Student: The target is a superoxide dismutase family protein from Eubacteriales: MRNFNGLCYVLNHSPNAVACVYGSESYSDIKGRVMFYQLRDYVIVRAEVSGLPKCDKPCESPIFAFHIHSGEECTGDKTDSFKNAGTHYNPNNCKHPYHAGDMPPLMGTDGKAFSMFMTDRFTVNEVIGKTVIIHLHPDDFATQPSGNSGEKIACGVINRNCNRR

The starting design is an 80-residue minibinder: GYKYELDIFRKGDDVWVIFTITNEETGEELVIPLVFQNAPKLDIESEEFAELIAKFLTYLAREISGKDYDPDPEYTVKYH

Structure prediction before any mutation:
Amino acid sequence: MRNFNGLCYVLNHSPNAVACVYGSESYSDIKGRVMFYQLRDYVIVRAEVSGLPKCDKPCESPIFAFHIHSGEECTGDKTDSFKNAGTHYNPNNCKHPYHAGDMPPLMGTDGKAFSMFMTDRFTVNEVIGKTVIIHLHPDDFATQPSGNSGEKIACGVINRNCNRR
Amino acid sequence: GYKYELDIFRKGDDVWVIFTITNEETGEELVIPLVFQNAPKLDIESEEFAELIAKFLTYLAREISGKDYDPDPEYTVKYH
């Protein structure tokens, strides 16, 4: 059984890598950081995002699919703003939702999301240079290849955090 | 003050802890997931897990309340 005492460690330490996330032109208010912490037996991922689409109707809570993609650029075209992010990061040739890049979704409250998860599906070094993608719709955790997650609305490239001092 | 509620459940091989934090003066809620991905053997009823979750809740209380945070917040837990 993995030792999760590292959860408290990351709260007071700099991450090993960061993706600065920005929205597409249509979702230009989205801004955030996704922070990656390498521990001995697992990675901790911490996400802080603002400017997400708000749910203005009662009993709706916006949930946004959240994935690491294999592509290295947050560029695209008019039909897919982040086409060059490619497909979900999947070094072990698994099916969705077991791609290494298949992360728990973000849960928005008043356009903001704060979440954290721990995983052994990748190391921080493996994902340096890859992209983080936020999707408009929730991940259904069943449909191939992307969980029916809809439009990519924000993207960030994962960079090593060399400015820790 | 703030009301802290936790929902703990398994989904597939993952363990989810949902923190729902309610500002009792305004009624505003903040929903924060903490997920242990690919952790089918994690003992969510152990004292060690409860201590870990309580420490994380204290961190959240500090981030939400700032200087006046409750270092030992009271909370309710539901297992599903």

Where do they meet?

Tutor: Binder strand 3 pairs with the target strand around Met116, beside the target's Pro104–Met107 loop. Binder helix 1 covers target helix residues Phe4, Leu7, Cys8 and Leu11. Every structure and outcome here is a computed prediction, with no measurement behind it.

Student: The first template is the starting design. In its loops, Asn38 hydrogen-bonds to target Arg2 and Asp120, and Asp43 grazes target Met1. Helix residue Tyr59 touches target Leu11 and Phe114. Is Asn38→Phe/Asp43→Asn/Tyr59→His stronger or weaker?

Tutor: Weaker, by prediction. Phe38 trades hydrogen bonds for contact with target Tyr98 and Arg121, Asn43 has no steady partner, and His59 keeps only Leu11. No single mutation can be blamed.

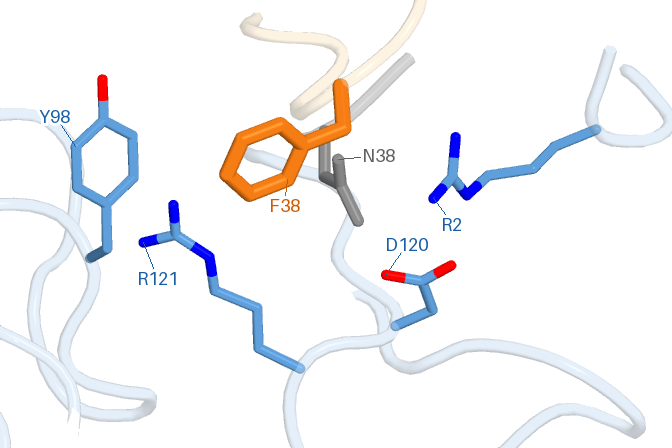
Asn38→Phe near target Arg2, Tyr98, Asp120 and Arg121, with the old side chain gray, the new orange and target residues blue. Only one of the repeated predictions is pictured each time, with dashes for its possible hydrogen bonds; some don't hold up in repeat predictions, and the text doesn't count them.

Student: Binder loop residue Leu42 rests against target Phe4. What does Leu42→Lys do to affinity?

Tutor: Predicted affinity falls. Lysine finds no lasting contact and the pose shifts, perhaps because this template relies on that hydrophobic contact.

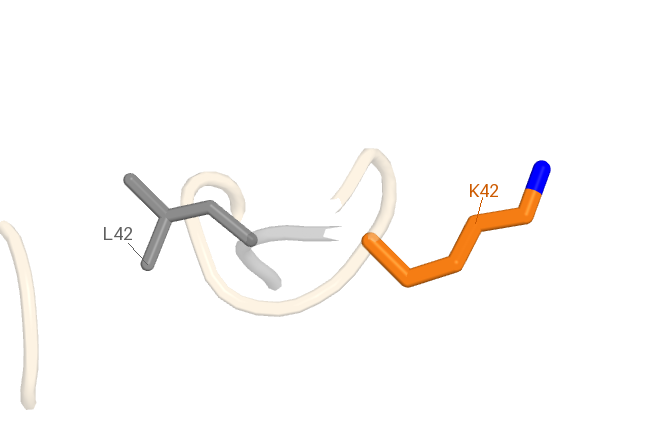
Leu42→Lys, with the old binder laid onto the new pose and no target residue close enough to draw.

Student: Leu52, in the binder helix, touches target Phe4 and Leu7. Would Leu52→Glu make binding worse or better?

Tutor: Better, in the prediction, and it becomes the template. Glu52 keeps only Phe4, while binder Leu30, Gln37 and Phe56 gain target Phe114, Phe117 and Val10, respectively. Other contacts disappear, so the cause is unclear.

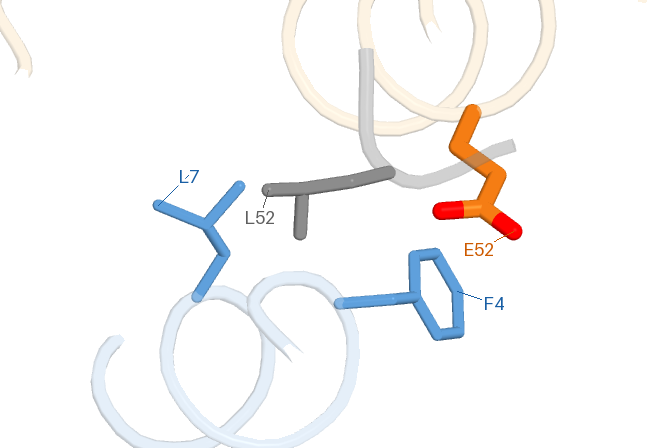
Leu52→Glu beside target Phe4 and Leu7.

Student: Leu34, on strand 3, contacts target Leu7 and Met116. Is Leu34→Met tighter, looser or the same?

Tutor: Looser, as modelled. Methionine keeps both partners, but binder Phe56 loses target Val10. Leucine's compact, branched shape may fit better.

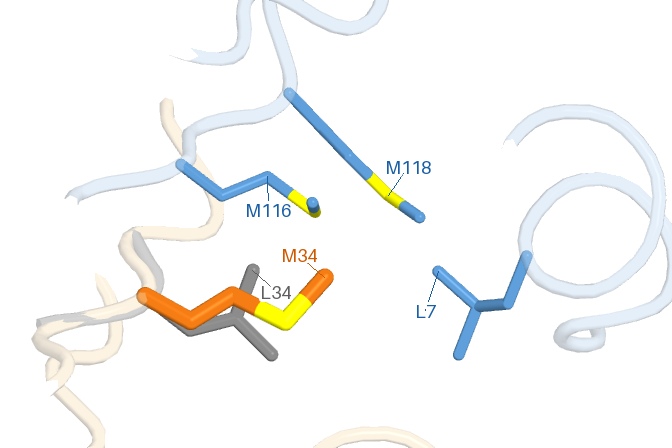
Leu34→Met among target Leu7, Met116 and Met118.

Student: Pro33, on that strand, touches target Met107 and Ser115 and pairs backbones with Met116. How does Pro33→Gln change affinity?

Tutor: It is predicted to raise it, giving a new template. Gln33 hydrogen-bonds to Ser115 and the backbones of Pro105 and Met107, and adds backbone pairing with Phe114. Proline lacks a backbone NH, so glutamine plausibly extends the pairing while its side chain ties down the target loop.

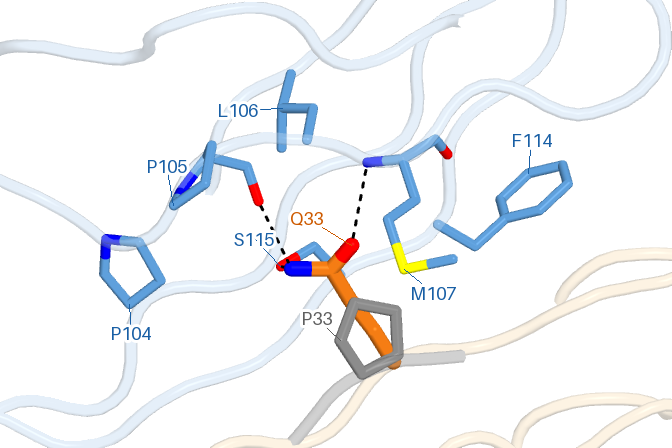
Pro33→Gln with target Pro105, Met107, Phe114 and Ser115.

Student: Leu42 now touches target Met1, Glu52 touches Phe4, and helix residue Leu60 touches Leu11 and Met116. Does Leu42→Lys/Glu52→Asp/Leu60→Ile bind less or more avidly?

Tutor: About equally, by prediction, so the template stays. Lys42 again lacks a partner, Asp52 keeps Phe4, and Ile60 adds target Arg46. Lysine's earlier cost may depend on the template, or be offset here.

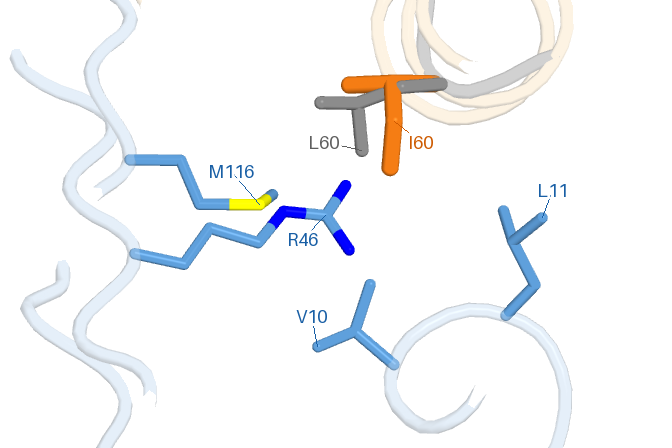
Leu60→Ile near target Val10, Leu11, Arg46 and Met116.

Student: Ile64, in the binder helix, lies against target Phe114. Is Ile64→Arg stronger or weaker?

Tutor: The prediction is weaker. Arginine keeps Phe114 and forms a salt bridge with target Glu48, but binder Leu30 loses Phe114. An exposed charge pair may not repay disturbed hydrophobic packing.

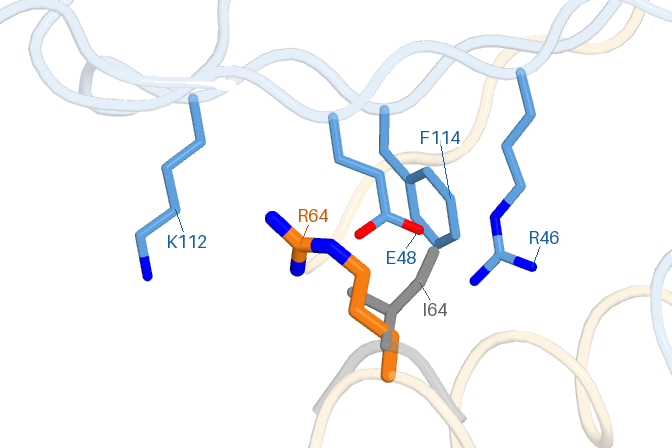
Ile64→Arg near target Arg46, Glu48, Lys112 and Phe114.

Student: Its neighbor Glu63 forms a salt bridge with target Arg46. Describe the effect of Glu63→Gln.

Tutor: Predicted affinity holds steady. Glutamine hydrogen-bonds to Arg46 and the backbone of target Leu11, so neutral polar contacts apparently substitute for charge. The template keeps glutamate.

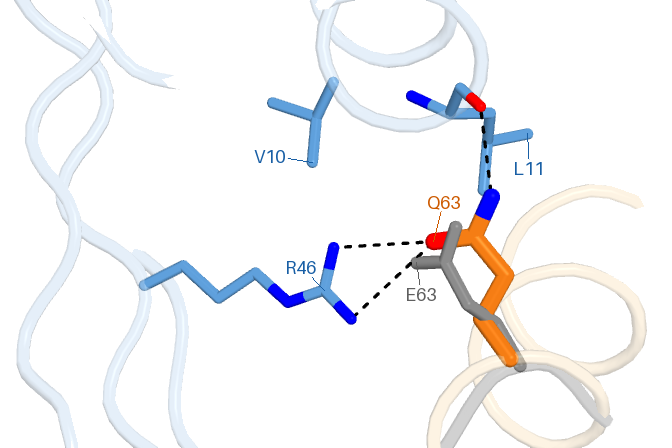
Glu63→Gln with target Val10, Leu11 and Arg46.

Student: Glu29, on strand 3, only brushes target Thr109. Would Glu29→Thr be worse or better?

Tutor: Neither, as computed. Threonine is just as marginal, suggesting this position contributes little.

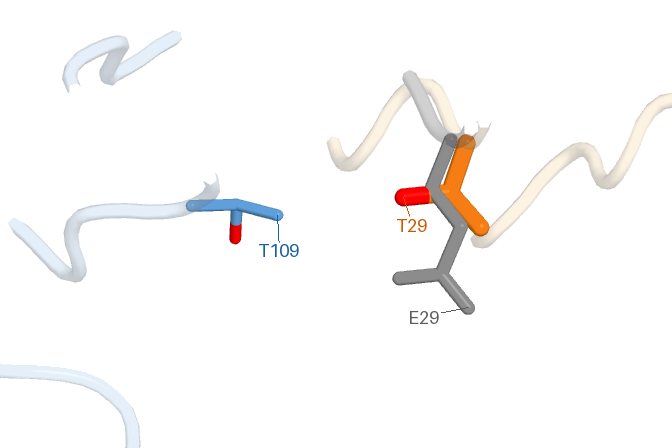
Glu29→Thr beside target Thr109.

Student: Leu34 contacts target Leu7 and Met116, and Leu42 contacts Met1. Helix residue Phe56 spans target Leu7, Cys8, Val10, Leu11 and Met116. Your verdict on Leu34→Glu/Leu42→Phe/Phe56→Val?

Tutor: Looser, in the prediction. Glu34 puts charge against the same hydrophobic partners, Phe42 settles on nothing, and Val56 reaches only Leu7. Buried charge and lost packing are both plausible causes.

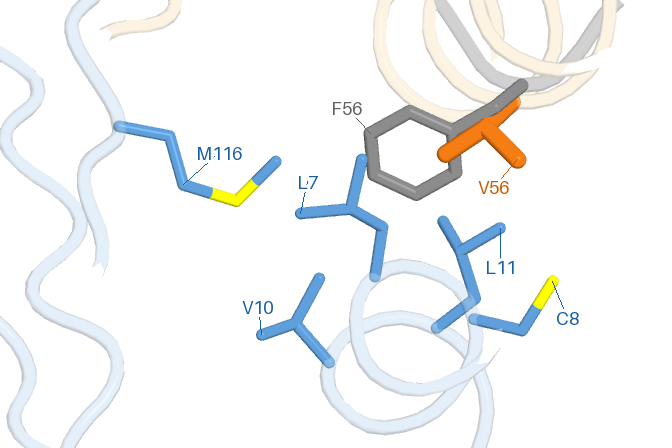
Phe56→Val facing target Leu7, Cys8, Val10, Leu11 and Met116.

Student: Gln33 bonds to the target's loop and strand, Phe56 covers its helix, and Glu63 pairs with its Arg46. How does Gln33→Phe/Phe56→Leu/Glu63→Trp change affinity?

Tutor: Predicted affinity drops sharply. The binder cannot be placed reliably, so there are no new contacts to interpret. Phenylalanine cannot make glutamine's side-chain hydrogen bonds, but any of these mutations could contribute.

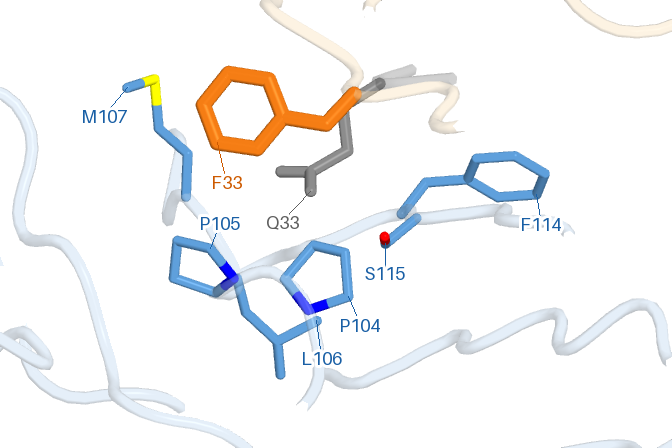
Gln33→Phe with target Pro105, Met107, Phe114 and Ser115.

Student: Tyr59 now touches just target Leu11. Does Tyr59→Phe bind less or more avidly?

Tutor: Equally avidly, as modelled. The ring still meets Leu11, so the hydroxyl seems dispensable. The template keeps tyrosine.

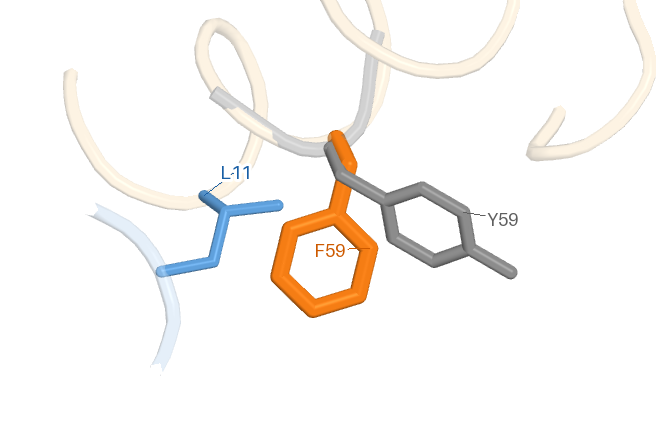
Tyr59→Phe against target Leu11.

Student: Lys11, on binder strand 1, skims target Phe141, while Asn23 and Tyr79, on strands 2 and 4, have no steady target partners. Is Lys11→Glu/Asn23→Asp/Tyr79→Arg stronger or weaker?

Tutor: Neither; predicted binding is equivalent. None of the replacements engages the target, which probably explains the tolerance.

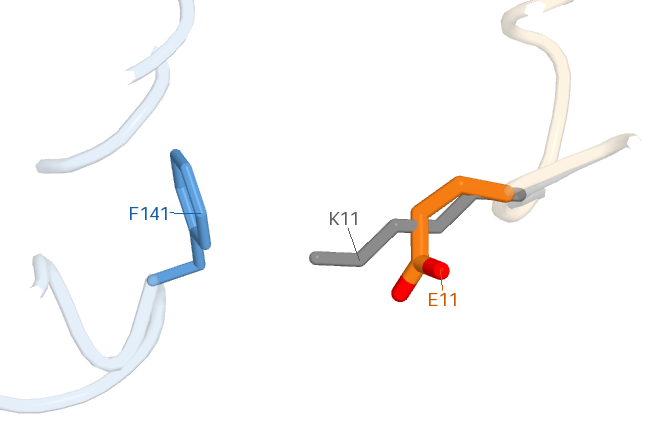
Lys11→Glu near target Phe141.

Student: Leu42 still touches target Met1. What happens with Leu42→Met alone?

Tutor: Predicted affinity is about unchanged, and leucine stays. Methionine meets target Arg2 instead, suggesting a loosely defined contact at the chain's end.

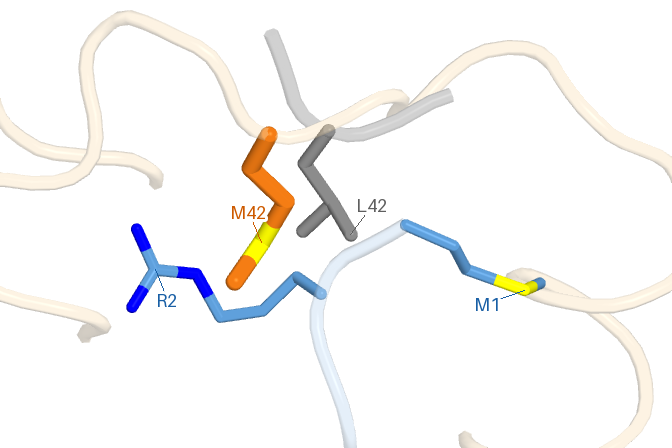
Leu42→Met near target Met1 and Arg2.

Student: Binder loop residue Gln37 now touches target Pro104. In the binder helix, Ala50 has no steady partner and Glu52 touches target Phe4. Would Gln37→Ile/Ala50→Thr/Glu52→Met be worse or better?

Tutor: Better, by prediction, and all three enter the template. Ile37 touches both Pro104 and target Phe117, Met52 keeps Phe4, and Thr50 stays clear. Hydrophobic side chains plausibly suit those ringed partners, though no mutation is isolated, and glutamate earlier outdid leucine at 52.

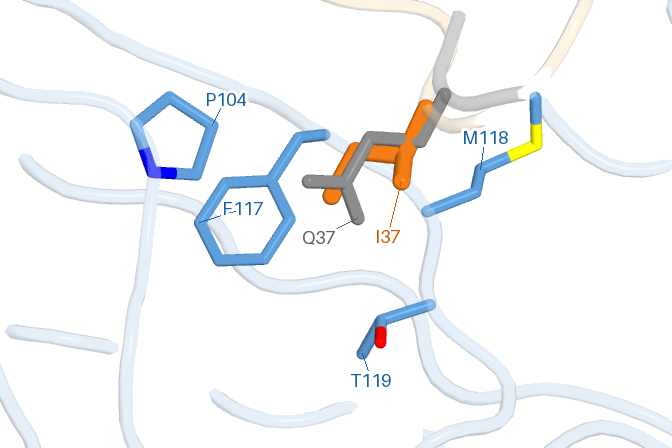
Gln37→Ile near target Pro104, Phe117, Met118 and Thr119.

Student: Leu34 remains against target Leu7 and Met116. Is Leu34→Trp tighter, looser or the same?

Tutor: Looser, as computed. Tryptophan keeps both partners, but binder Phe36 loses target Leu7, and Phe56 loses Cys8 and Val10. As with methionine, a different shape seems to unsettle neighboring packing.

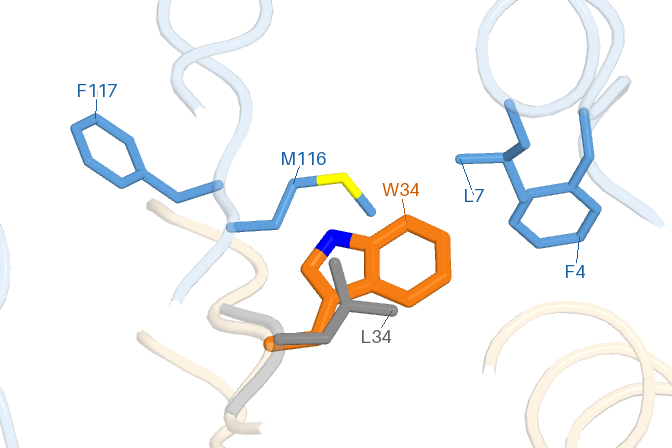
Leu34→Trp among target Phe4, Leu7, Met116 and Phe117.

Student: Which design comes out best?

Tutor: The one carrying Pro33→Gln/Gln37→Ile/Ala50→Thr/Leu52→Met, predicted to bind far better than the start, with a confidently modelled interface: GYKYELDIFRKGDDVWVIFTITNEETGEELVIQLVFINAPKLDIESEEFTEMIAKFLTYLAREISGKDYDPDPEYTVKYH

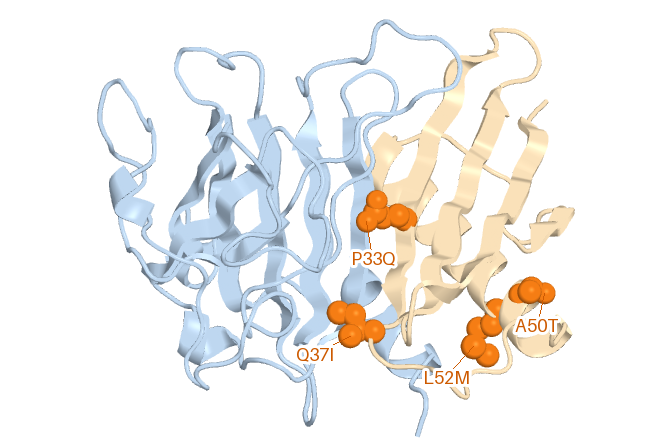
The final complex, target pale blue and binder pale orange, with side chains that differ from the start as orange spheres.

Student: What does this target want from a binder?

Tutor: The predictions favor a strand that pairs with target Phe114 and Met116 through binder positions 33 and 35, with glutamine at 33 also bonding to the target loop. Hydrophobic side chains surround it: Leu34, Phe36, Phe56 and Leu60 against the target helix and strand, Trp16 and Ile37 by target Pro104, and Leu30, Ile32 and Ile64 on target Phe114.

Binder position 59 accepts tyrosine or phenylalanine, and 63 accepts glutamate or glutamine facing target Arg46. Position 52 fares well with methionine or glutamate, and peripheral positions such as 29 look tolerant.

The predictions disfavor proline at 33, methionine or tryptophan at 34, arginine at 64 and, in the starting design, lysine at 42. Burying charge at 34 or shrinking Phe56 also looks risky, though those mutations appear only in combinations.